Side-chain replacements in a minibinder against a DUF1330 protein

The surface this binder covers is built around a helix of its target, a DUF1330 domain-containing protein from Verrucomicrobiaceae. The helix shows a tryptophan, several small or aliphatic residues and a few charges, and neighbouring strands and loops complete the site. The binder, a helical protein of 88 residues, lies against it mainly through its first and fourth helices. All the structures and binding effects described here come from computation, and none from measurement.

Target sequence: MSLTAGDTSEKEASTKALKTESAAEQPEQKVQAKKPAYVIFTREKTLDQAELETYWKMVGASLEGHPMKVLSGYGPHEVLEGDKTEGVVIAEFPSMEAAKAWYDSPAYRAAREHRFKGAVYRGILVEATPAPQ

Starting binder: QSELDRVLEREKRLLEFLMTEEEKRLFDEYYREGRRAMRMKDGKKRLERVHENFMRRLKREEMSEMFRALVRYFFELMLKVYDRRNSQ

The predicted pose of the binder on its target:
Amino acid sequence: MSLTAGDTSEKEASTKALKTESAAEQPEQKVQAKKPAYVIFTREKTLDQAELETYWKMVGASLEGHPMKVLSGYGPHEVLEGDKTEGVVIAEFPSMEAAKAWYDSPAYRAAREHRFKGAVYRGILVEATPAPQ
Amino acid sequence: QSELDRVLEREKRLLEFLMTEEEKRLFDEYYREGRRAMRMKDGKKRLERVHENFMRRLKREEMSEMFRALVRYFFELMLKVYDRRNSQ
Repeated sequence: MSLTAGDTSEKEASTKALKTESAAEQPEQKVQAKKPAYVIFTREKTLDQAELETYWKMVGASLEGHPMKVLSGYGPHEVLEGDKTEGVVIAEFPSMEAAKAWYDSPAYRAAREHRFKGAVYRGILVEATPAPQ
Repeated sequence: QSELDRVLEREKRLLEFLMTEEEKRLFDEYYREGRRAMRMKDGKKRLERVHENFMRRLKREEMSEMFRALVRYFFELMLKVYDRRNSQ
């Protein structure tokens, strides 16, 4: 079965194809993707109202240079299922990267220490699907 | 004067990052009315009335807890600015 030398050729061709496909996809996906991201905070329990209000006073400054749009900021809500929550914030950033840049920024890291003292939150960052048309 | 005006303008912009478009519109009206009141005779009393009327409106319209807290914070700032201008 000397003809099994073709198996080796197929392995090499498959490896080349995989590398080519991987390289070609990454740059195009990044360039064409415009997918907003949503930051969702639910306040589960207030621990210290004054600390929470200090957080609110500081968050505005943390947003200088960071594109964010508030979609809902503790508006009226109803819990349809699951545990109670005191309120919900939904904010939109132009990308997952933009949201992370804000969340990890020095100014927000300082502000959020007051949020941690002021209340118990659940925080989620999620990318929009499907992409806007 | 211009320094204190810049403080109010900057803080307004910072707080607006935390507002919906409708809240920004309401806050801008409140800001304009408050600043006008601060320039009038008996400005502190007038500013307090502007604030009381606005807070009553926000409660009636069931505006969010955070928006009401931000407005209270900004009111205190306007009072501090007013007092600094009129203290000797």

Each mutant is made from the current lead, the best design so far, and compared with it. Replacements are always in the binder, and the starting design is the first lead.

1. E65L+Y73Q alters helix 4, where E65 forms a salt bridge with target R43 and rests against W56, and Y73 lies on target K57. For this binder, the pair is predicted to hinder binding severely. The mutant has no reliable placement on the target, so its contacts cannot be read. Leucine cannot pair with arginine and glutamine lacks a broad aromatic face, and either loss could matter.

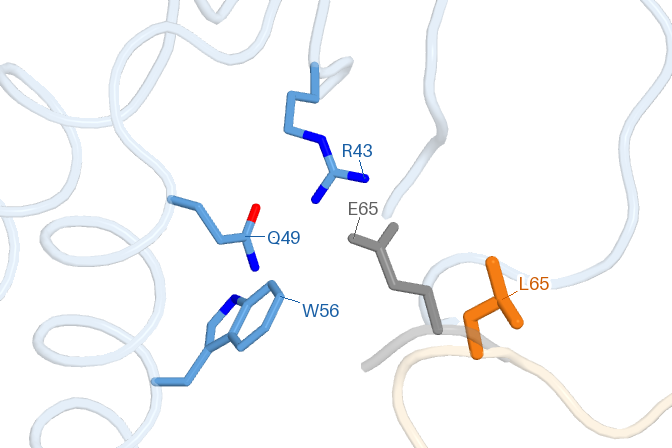
E65L near target R43, Q49 and W56, with the old side chain gray, the new one orange and the target's residues blue. Each close-up shows one of several predicted models, with close polar atoms joined by dashes; only those that persist from model to model count as bonds in the text.

2. L14R+F17L alters helix 1, where L14 touches target A61 and E64, and F17 covers target G60, L63 and E64. According to the structural model, the pair increases binding, and this mutant becomes the current lead. R14 keeps the leucine's contacts, reaches G60 and adds a salt bridge to E64, while L17 stays on L63 and E64. Arginine plausibly suits the spot by offering both an aliphatic stem and a charged tip, though the gain could also come from L17.

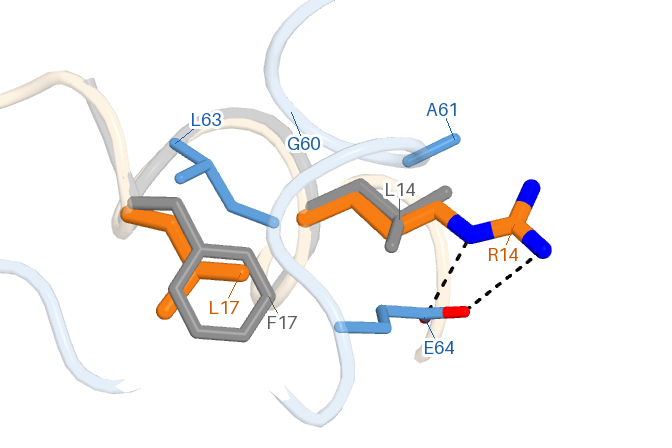
L14R and F17L beside target G60, A61, L63 and E64.

3. R14A+R72H replaces two arginines: R14, which lies along target G60, A61 and E64 and pairs with the last, and R72 on helix 4, which pairs with target E53. The double mutation is predicted to compromise affinity badly. A14 only grazes its old neighbours, H72 makes no lasting contact, and the binder shifts on the target. Losing a salt bridge from each helix at once probably leaves it poorly anchored.

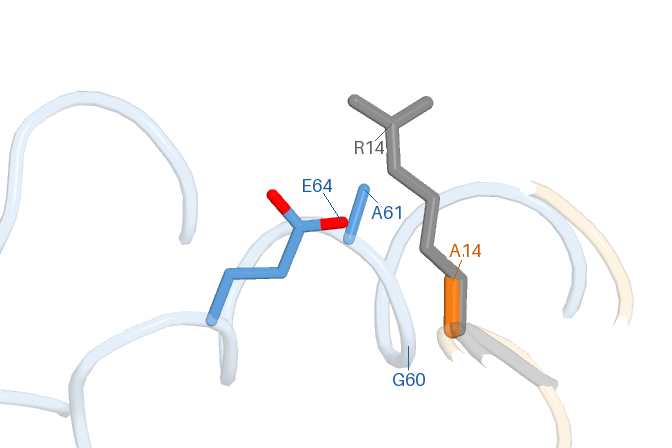
R14A with target G60, A61 and E64.

4. E23D+R72Q changes E23 on helix 2, which has no persistent target contact, and R72, the partner of target E53. According to the prediction, this variant binds worse than the current lead. Neither new residue engages the target, and binder A69 also loses its contact with E53. Position 72 is the likelier cause, since glutamine is shorter than arginine and uncharged.

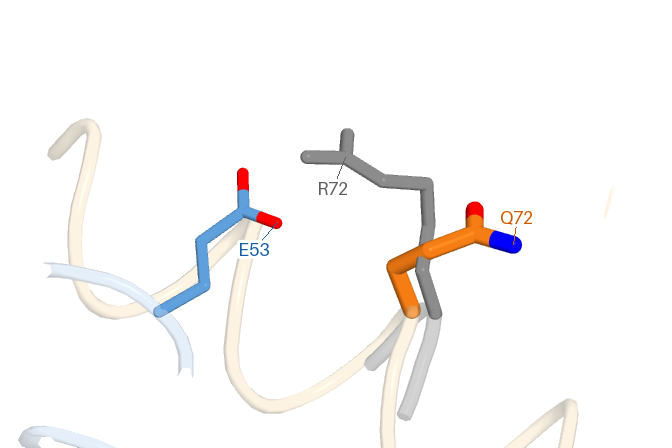
R72Q and target E53.

5. L70K+R72F replaces L70, which sits against target W56, along with R72 and its bridge to target E53. Following these replacements, predicted binding is sharply reduced. The model cannot settle on a bound arrangement. A charge now stands where leucine met the indole ring, and a nonpolar ring where arginine met a carboxylate, so both are plausible culprits.

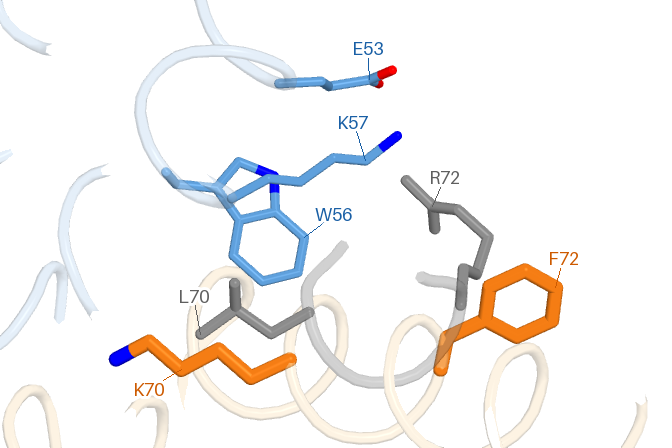
L70K and R72F near target E53, W56 and K57.

6. R14K+L18D returns to helix 1, where R14 pairs with target E64 and L18 covers target V59, G60 and L63. The pair likely makes a much looser binder than the current lead, by the model's account. K14 touches A61 and E64 without forming the salt bridge, and D18 retains only V59. A carboxylate is costly to bury on a nonpolar patch, which makes me suspect L18D, although the lysine may contribute.

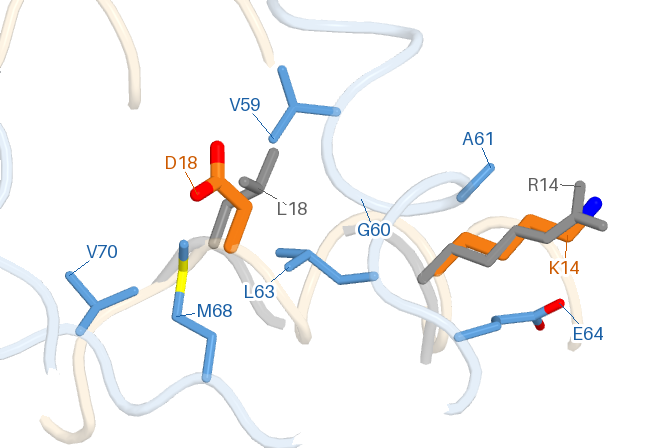
R14K and L18D among target V59, G60, A61, L63, E64, M68 and V70.

7. R10K+R14H replaces the two helix 1 arginines that form salt bridges with target E64. For this binder, the pair is predicted to be roughly binding-neutral, and the lead stays. K10 makes no stable contact and binder L17 loses touch with E64, but H14 still lies on G60 and A61 and hydrogen-bonds to E64. Charge pairing with this glutamate therefore looks dispensable, at least when position 14 still covers the surface.

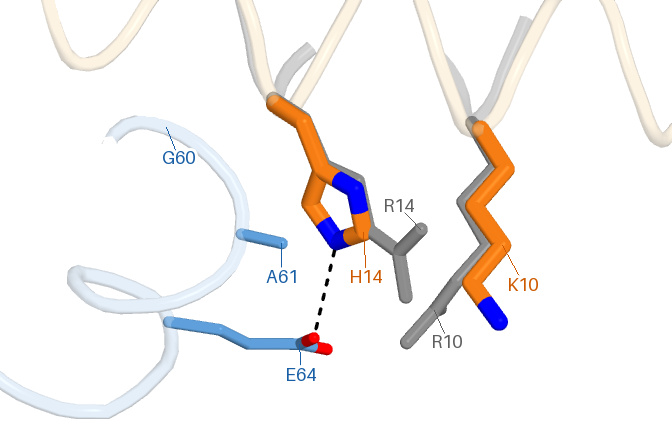
R10K and R14H with target G60, A61 and E64.

8. E48K+R85K changes residues on helices 3 and 4, neither in regular contact with the target. According to the structural model, it leaves binding essentially unaffected, and it is not carried forward. Both lysines also stay clear of the target, which probably explains why even a charge reversal passes unnoticed.

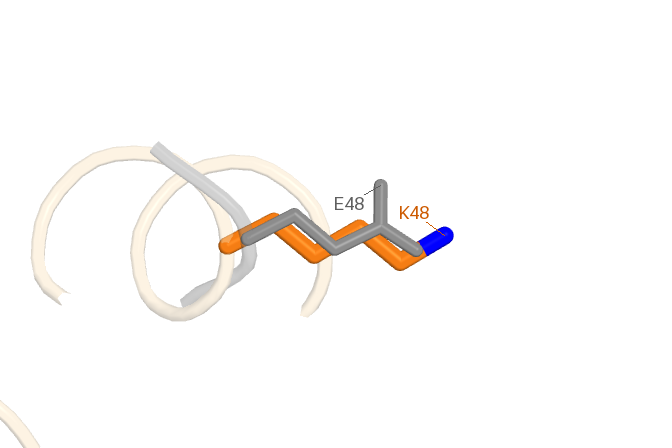
E48K, with no target residue close enough to be drawn.

9. L70E+R72G replaces the leucine on target W56 and the arginine paired with target E53. This mutation is expected to compromise affinity heavily. Neither E70 nor G72 holds on to the target, and binder A69 comes away from E53. As with lysine in mutant 5, a charge at position 70 seems a poor match for tryptophan, but glycine also removes the salt bridge and may weaken the helix.

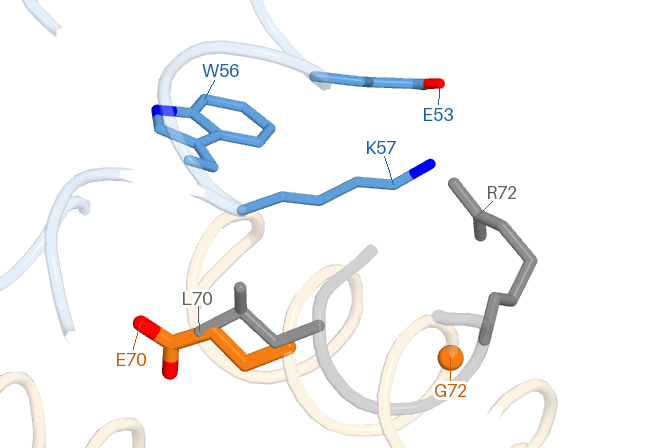
L70E and R72G near target E53, W56 and K57.

10. E65M+R72M acts on two charged residues of helix 4. In the current lead, E65 pairs with target R43, hydrogen-bonds to Q49 and touches W56, while R72 pairs with target E53. According to the prediction, the variant binds far worse than the lead. No dependable complex emerges. Methionine offers length without charge, which suggests that reach alone is not enough at one or both positions.

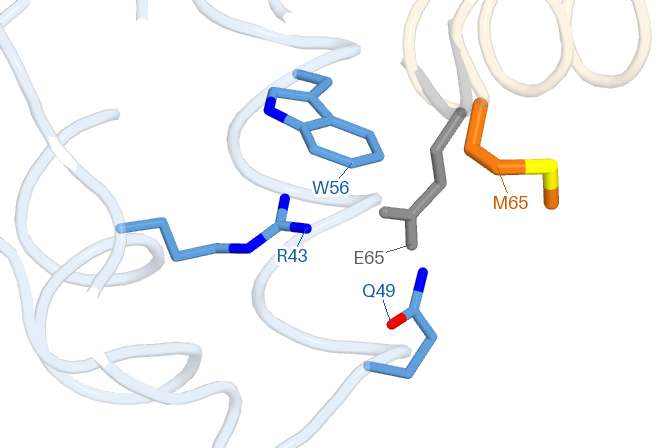
E65M laid onto the earlier design's pose, with target R43, Q49 and W56.

11. T20M+R72Y changes T20, in the loop after helix 1, which only brushes target V70 and G73, together with R72, the partner of target E53. Following these replacements, modelled binding is reduced. M20 settles against target V70, L71 and S72, but Y72 finds no stable partner and binder A69 loses E53. The added packing at the rim apparently does not repay what is lost around that glutamate.

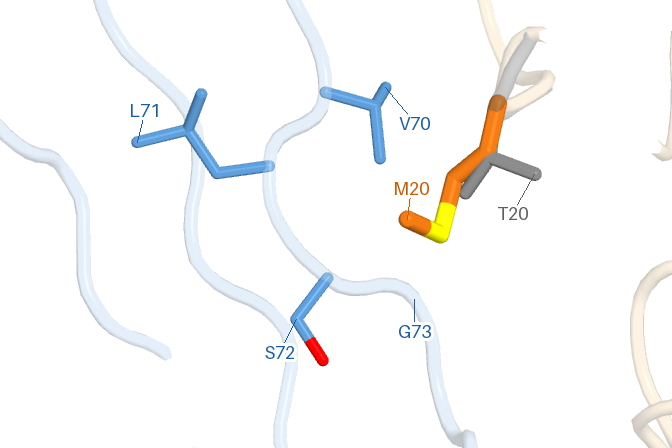
T20M beside target V70, L71, S72 and G73.

12. R14Y+E61K replaces R14, which covers target G60, A61 and E64 and pairs with the last, and E61, a helix 3 residue without steady target contact. The prediction is a binder neither appreciably tighter nor looser, so the lead is kept. Y14 covers the same residues without a salt bridge, K61 stays off the target, and binder L17 loses E64. Taken with the histidine in mutant 7, this suggests that a ring lying over the small glycine and alanine can stand in for arginine.

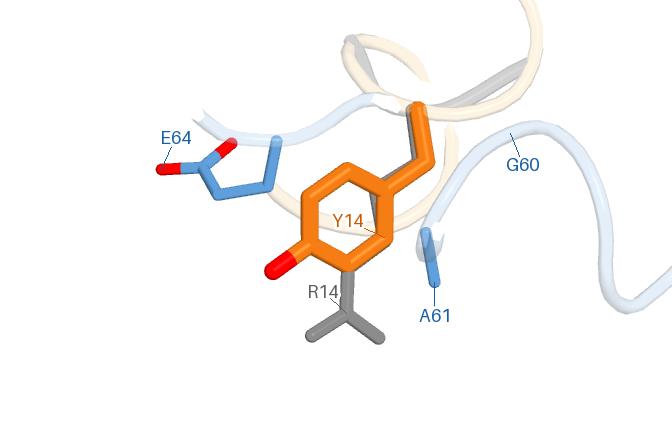
R14Y with target G60, A61 and E64.

13. T20F+R72K again changes the threonine that skims target V70 and G73 and the arginine bridged to target E53. For this binder, the pair is predicted to hinder binding. F20 merely grazes V70, and K72, despite its charge, makes no lasting contact. E53 may need the longer reach and forked hydrogen bonding of arginine, although an effect of the phenylalanine cannot be excluded.

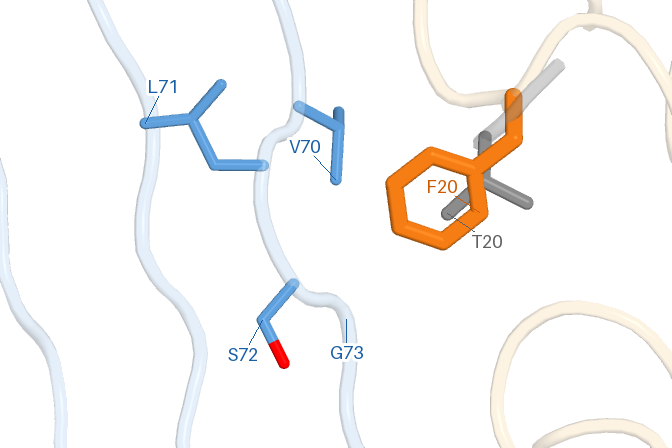
T20F beside target V70, L71, S72 and G73.

14. L18F+E65Q replaces the leucine on target V59, G60 and L63, and the glutamate that meets target R43, Q49 and W56. According to the structural model, it greatly decreases binding. The binder's position becomes too uncertain to assign contacts. Glutamine keeps nearly the shape of glutamate without its charge, which points to the R43 salt bridge, but the larger phenylalanine could also crowd helix 1 off the surface.

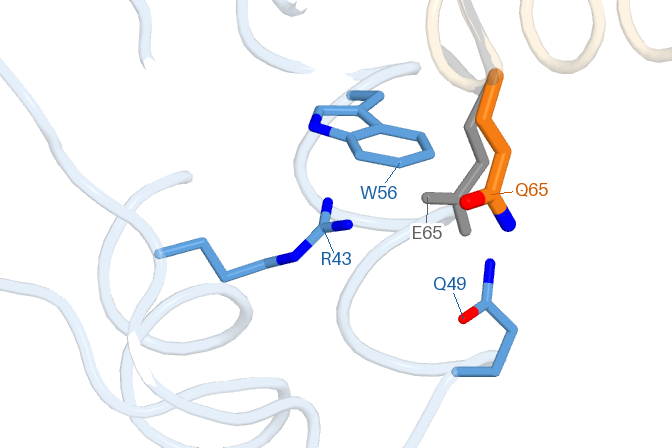
E65Q laid onto the earlier design's pose, with target R43, Q49 and W56.

15. E23L+A69G changes E23, which lies outside the interface, and A69, whose methyl group nestles against target E53 and W56. The mutation is computed to compromise affinity severely. Neither new residue makes a persistent contact, although binder M66 picks up target G73. Glycine is the likelier cause, since it removes a close-fitting methyl and makes the helix more flexible.

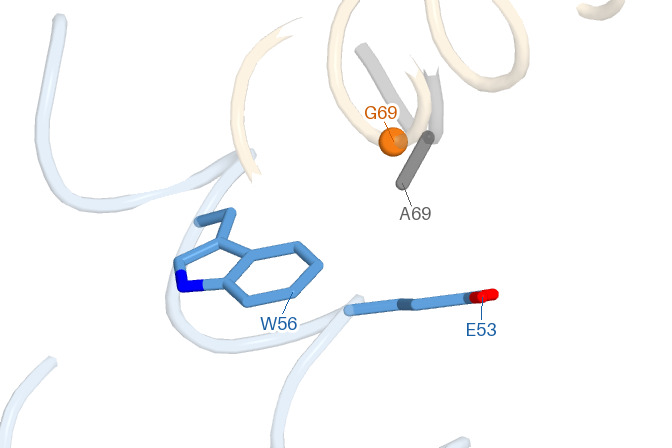
A69G with target E53 and W56.

16. M66I+A69Y replaces M66, which lies against target W56 and Y74, and A69, on target E53 and W56. According to the prediction, this variant binds worse than the current lead. Both new residues keep those partners and binder T20 gains contact with target V70, but binder L70 leaves W56 and the bridge from R72 to E53 breaks. The bulky tyrosine may prop helix 4 away from the target, though the branched isoleucine could also disturb the fit.

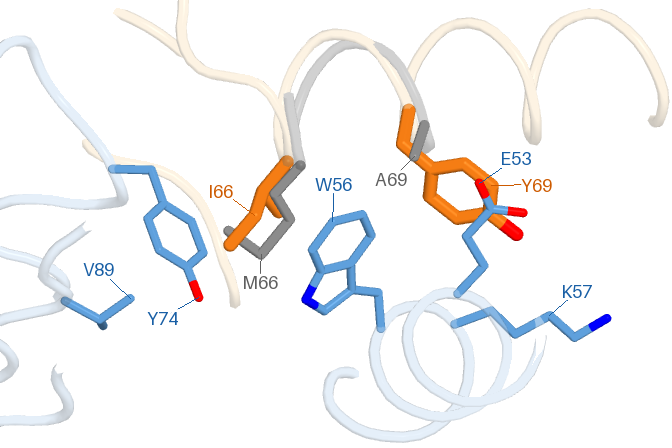
M66I and A69Y among target E53, W56, K57, Y74 and V89.

17. E65S+Y73D changes the glutamate that engages target R43, Q49 and W56, and the tyrosine lying on target K57. Following these replacements, predicted binding is greatly reduced. D73 stays against K57 and even forms a salt bridge with it, whereas S65 hardly reaches R43 or W56. The new ion pair seemingly cannot make up for losing the carboxylate at 65, the ring at 73, or both.

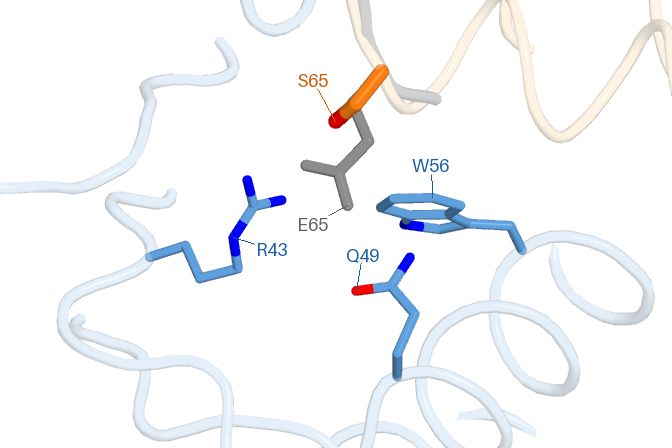
E65S near target R43, Q49 and W56.

18. E65D+F75L changes that same glutamate, with its contacts to target R43, Q49 and W56, and F75, a helix 4 residue with no regular target contact. The pair likely makes a much tighter binder, according to the model, and becomes the current lead. D65 keeps the salt bridge to R43 while giving up Q49 and W56, and L75 stays off the target. The contacts do not explain so large a gain. A shorter acid might hold R43 with less flexibility, or leucine might improve the binder's own packing, but neither replacement is tested alone.

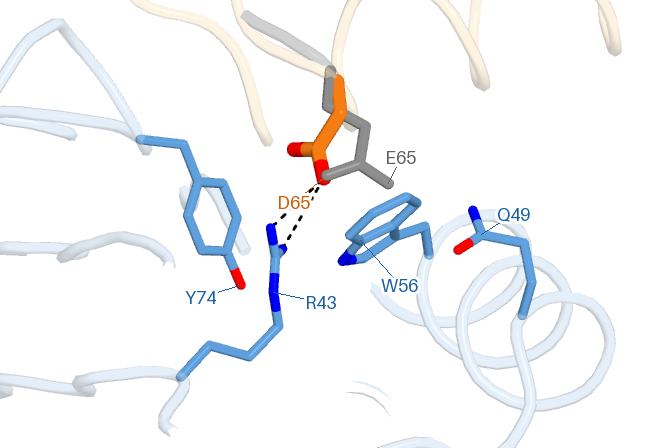
E65D with target R43, Q49, W56 and Y74.

The best design overall is mutant 18, which carries L14R+F17L+E65D+F75L. It is predicted to bind far better than the starting design, and its interface is modelled with confidence.

Final binder: QSELDRVLEREKRRLELLMTEEEKRLFDEYYREGRRAMRMKDGKKRLERVHENFMRRLKREEMSDMFRALVRYFLELMLKVYDRRNSQ

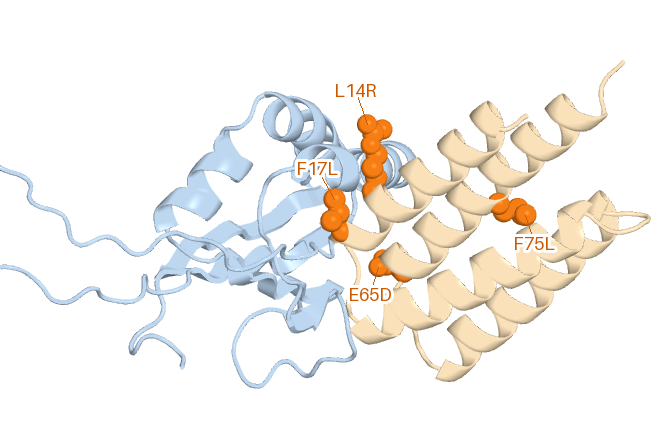
The whole final complex, with the target pale blue, the binder pale orange and the side chains that differ from the start as orange spheres.

Because the replacements come in pairs, what this target wants has to be inferred from recurring patterns. On helix 4, the predictions favor a nonpolar cluster around target W56, made of binder M66, A69 and L70, with M66 and the nearby S64 also meeting target Y74. Position 69 does best with alanine, since mutants carrying glycine or tyrosine fall behind, as do those with either charge at 70. Salt bridges flank this cluster. Position 65 needs an acid facing target R43, with aspartate in the best design, and every mutant with a neutral residue there is predicted to be far worse. Position 72 needs arginine facing target E53, and no substitute tried, even lysine, keeps that bridge. Y73 is best left on target K57, although it is only ever changed alongside position 65.

On helix 1, the predictions favor leucines at 17 and 18 over the patch around target L63 and V59, and a sizeable side chain at 14 over target A61 and E64. Arginine, histidine and tyrosine all serve there, so coverage seems to matter more than charge. Mutants with alanine or lysine at 14, or aspartate or phenylalanine at 18, fare badly, though their companion replacements may share the blame. Above all, the predictions argue against putting charges on the nonpolar patches, and against giving up the salt bridges to target R43 and E53 for new contacts at the edge of the site.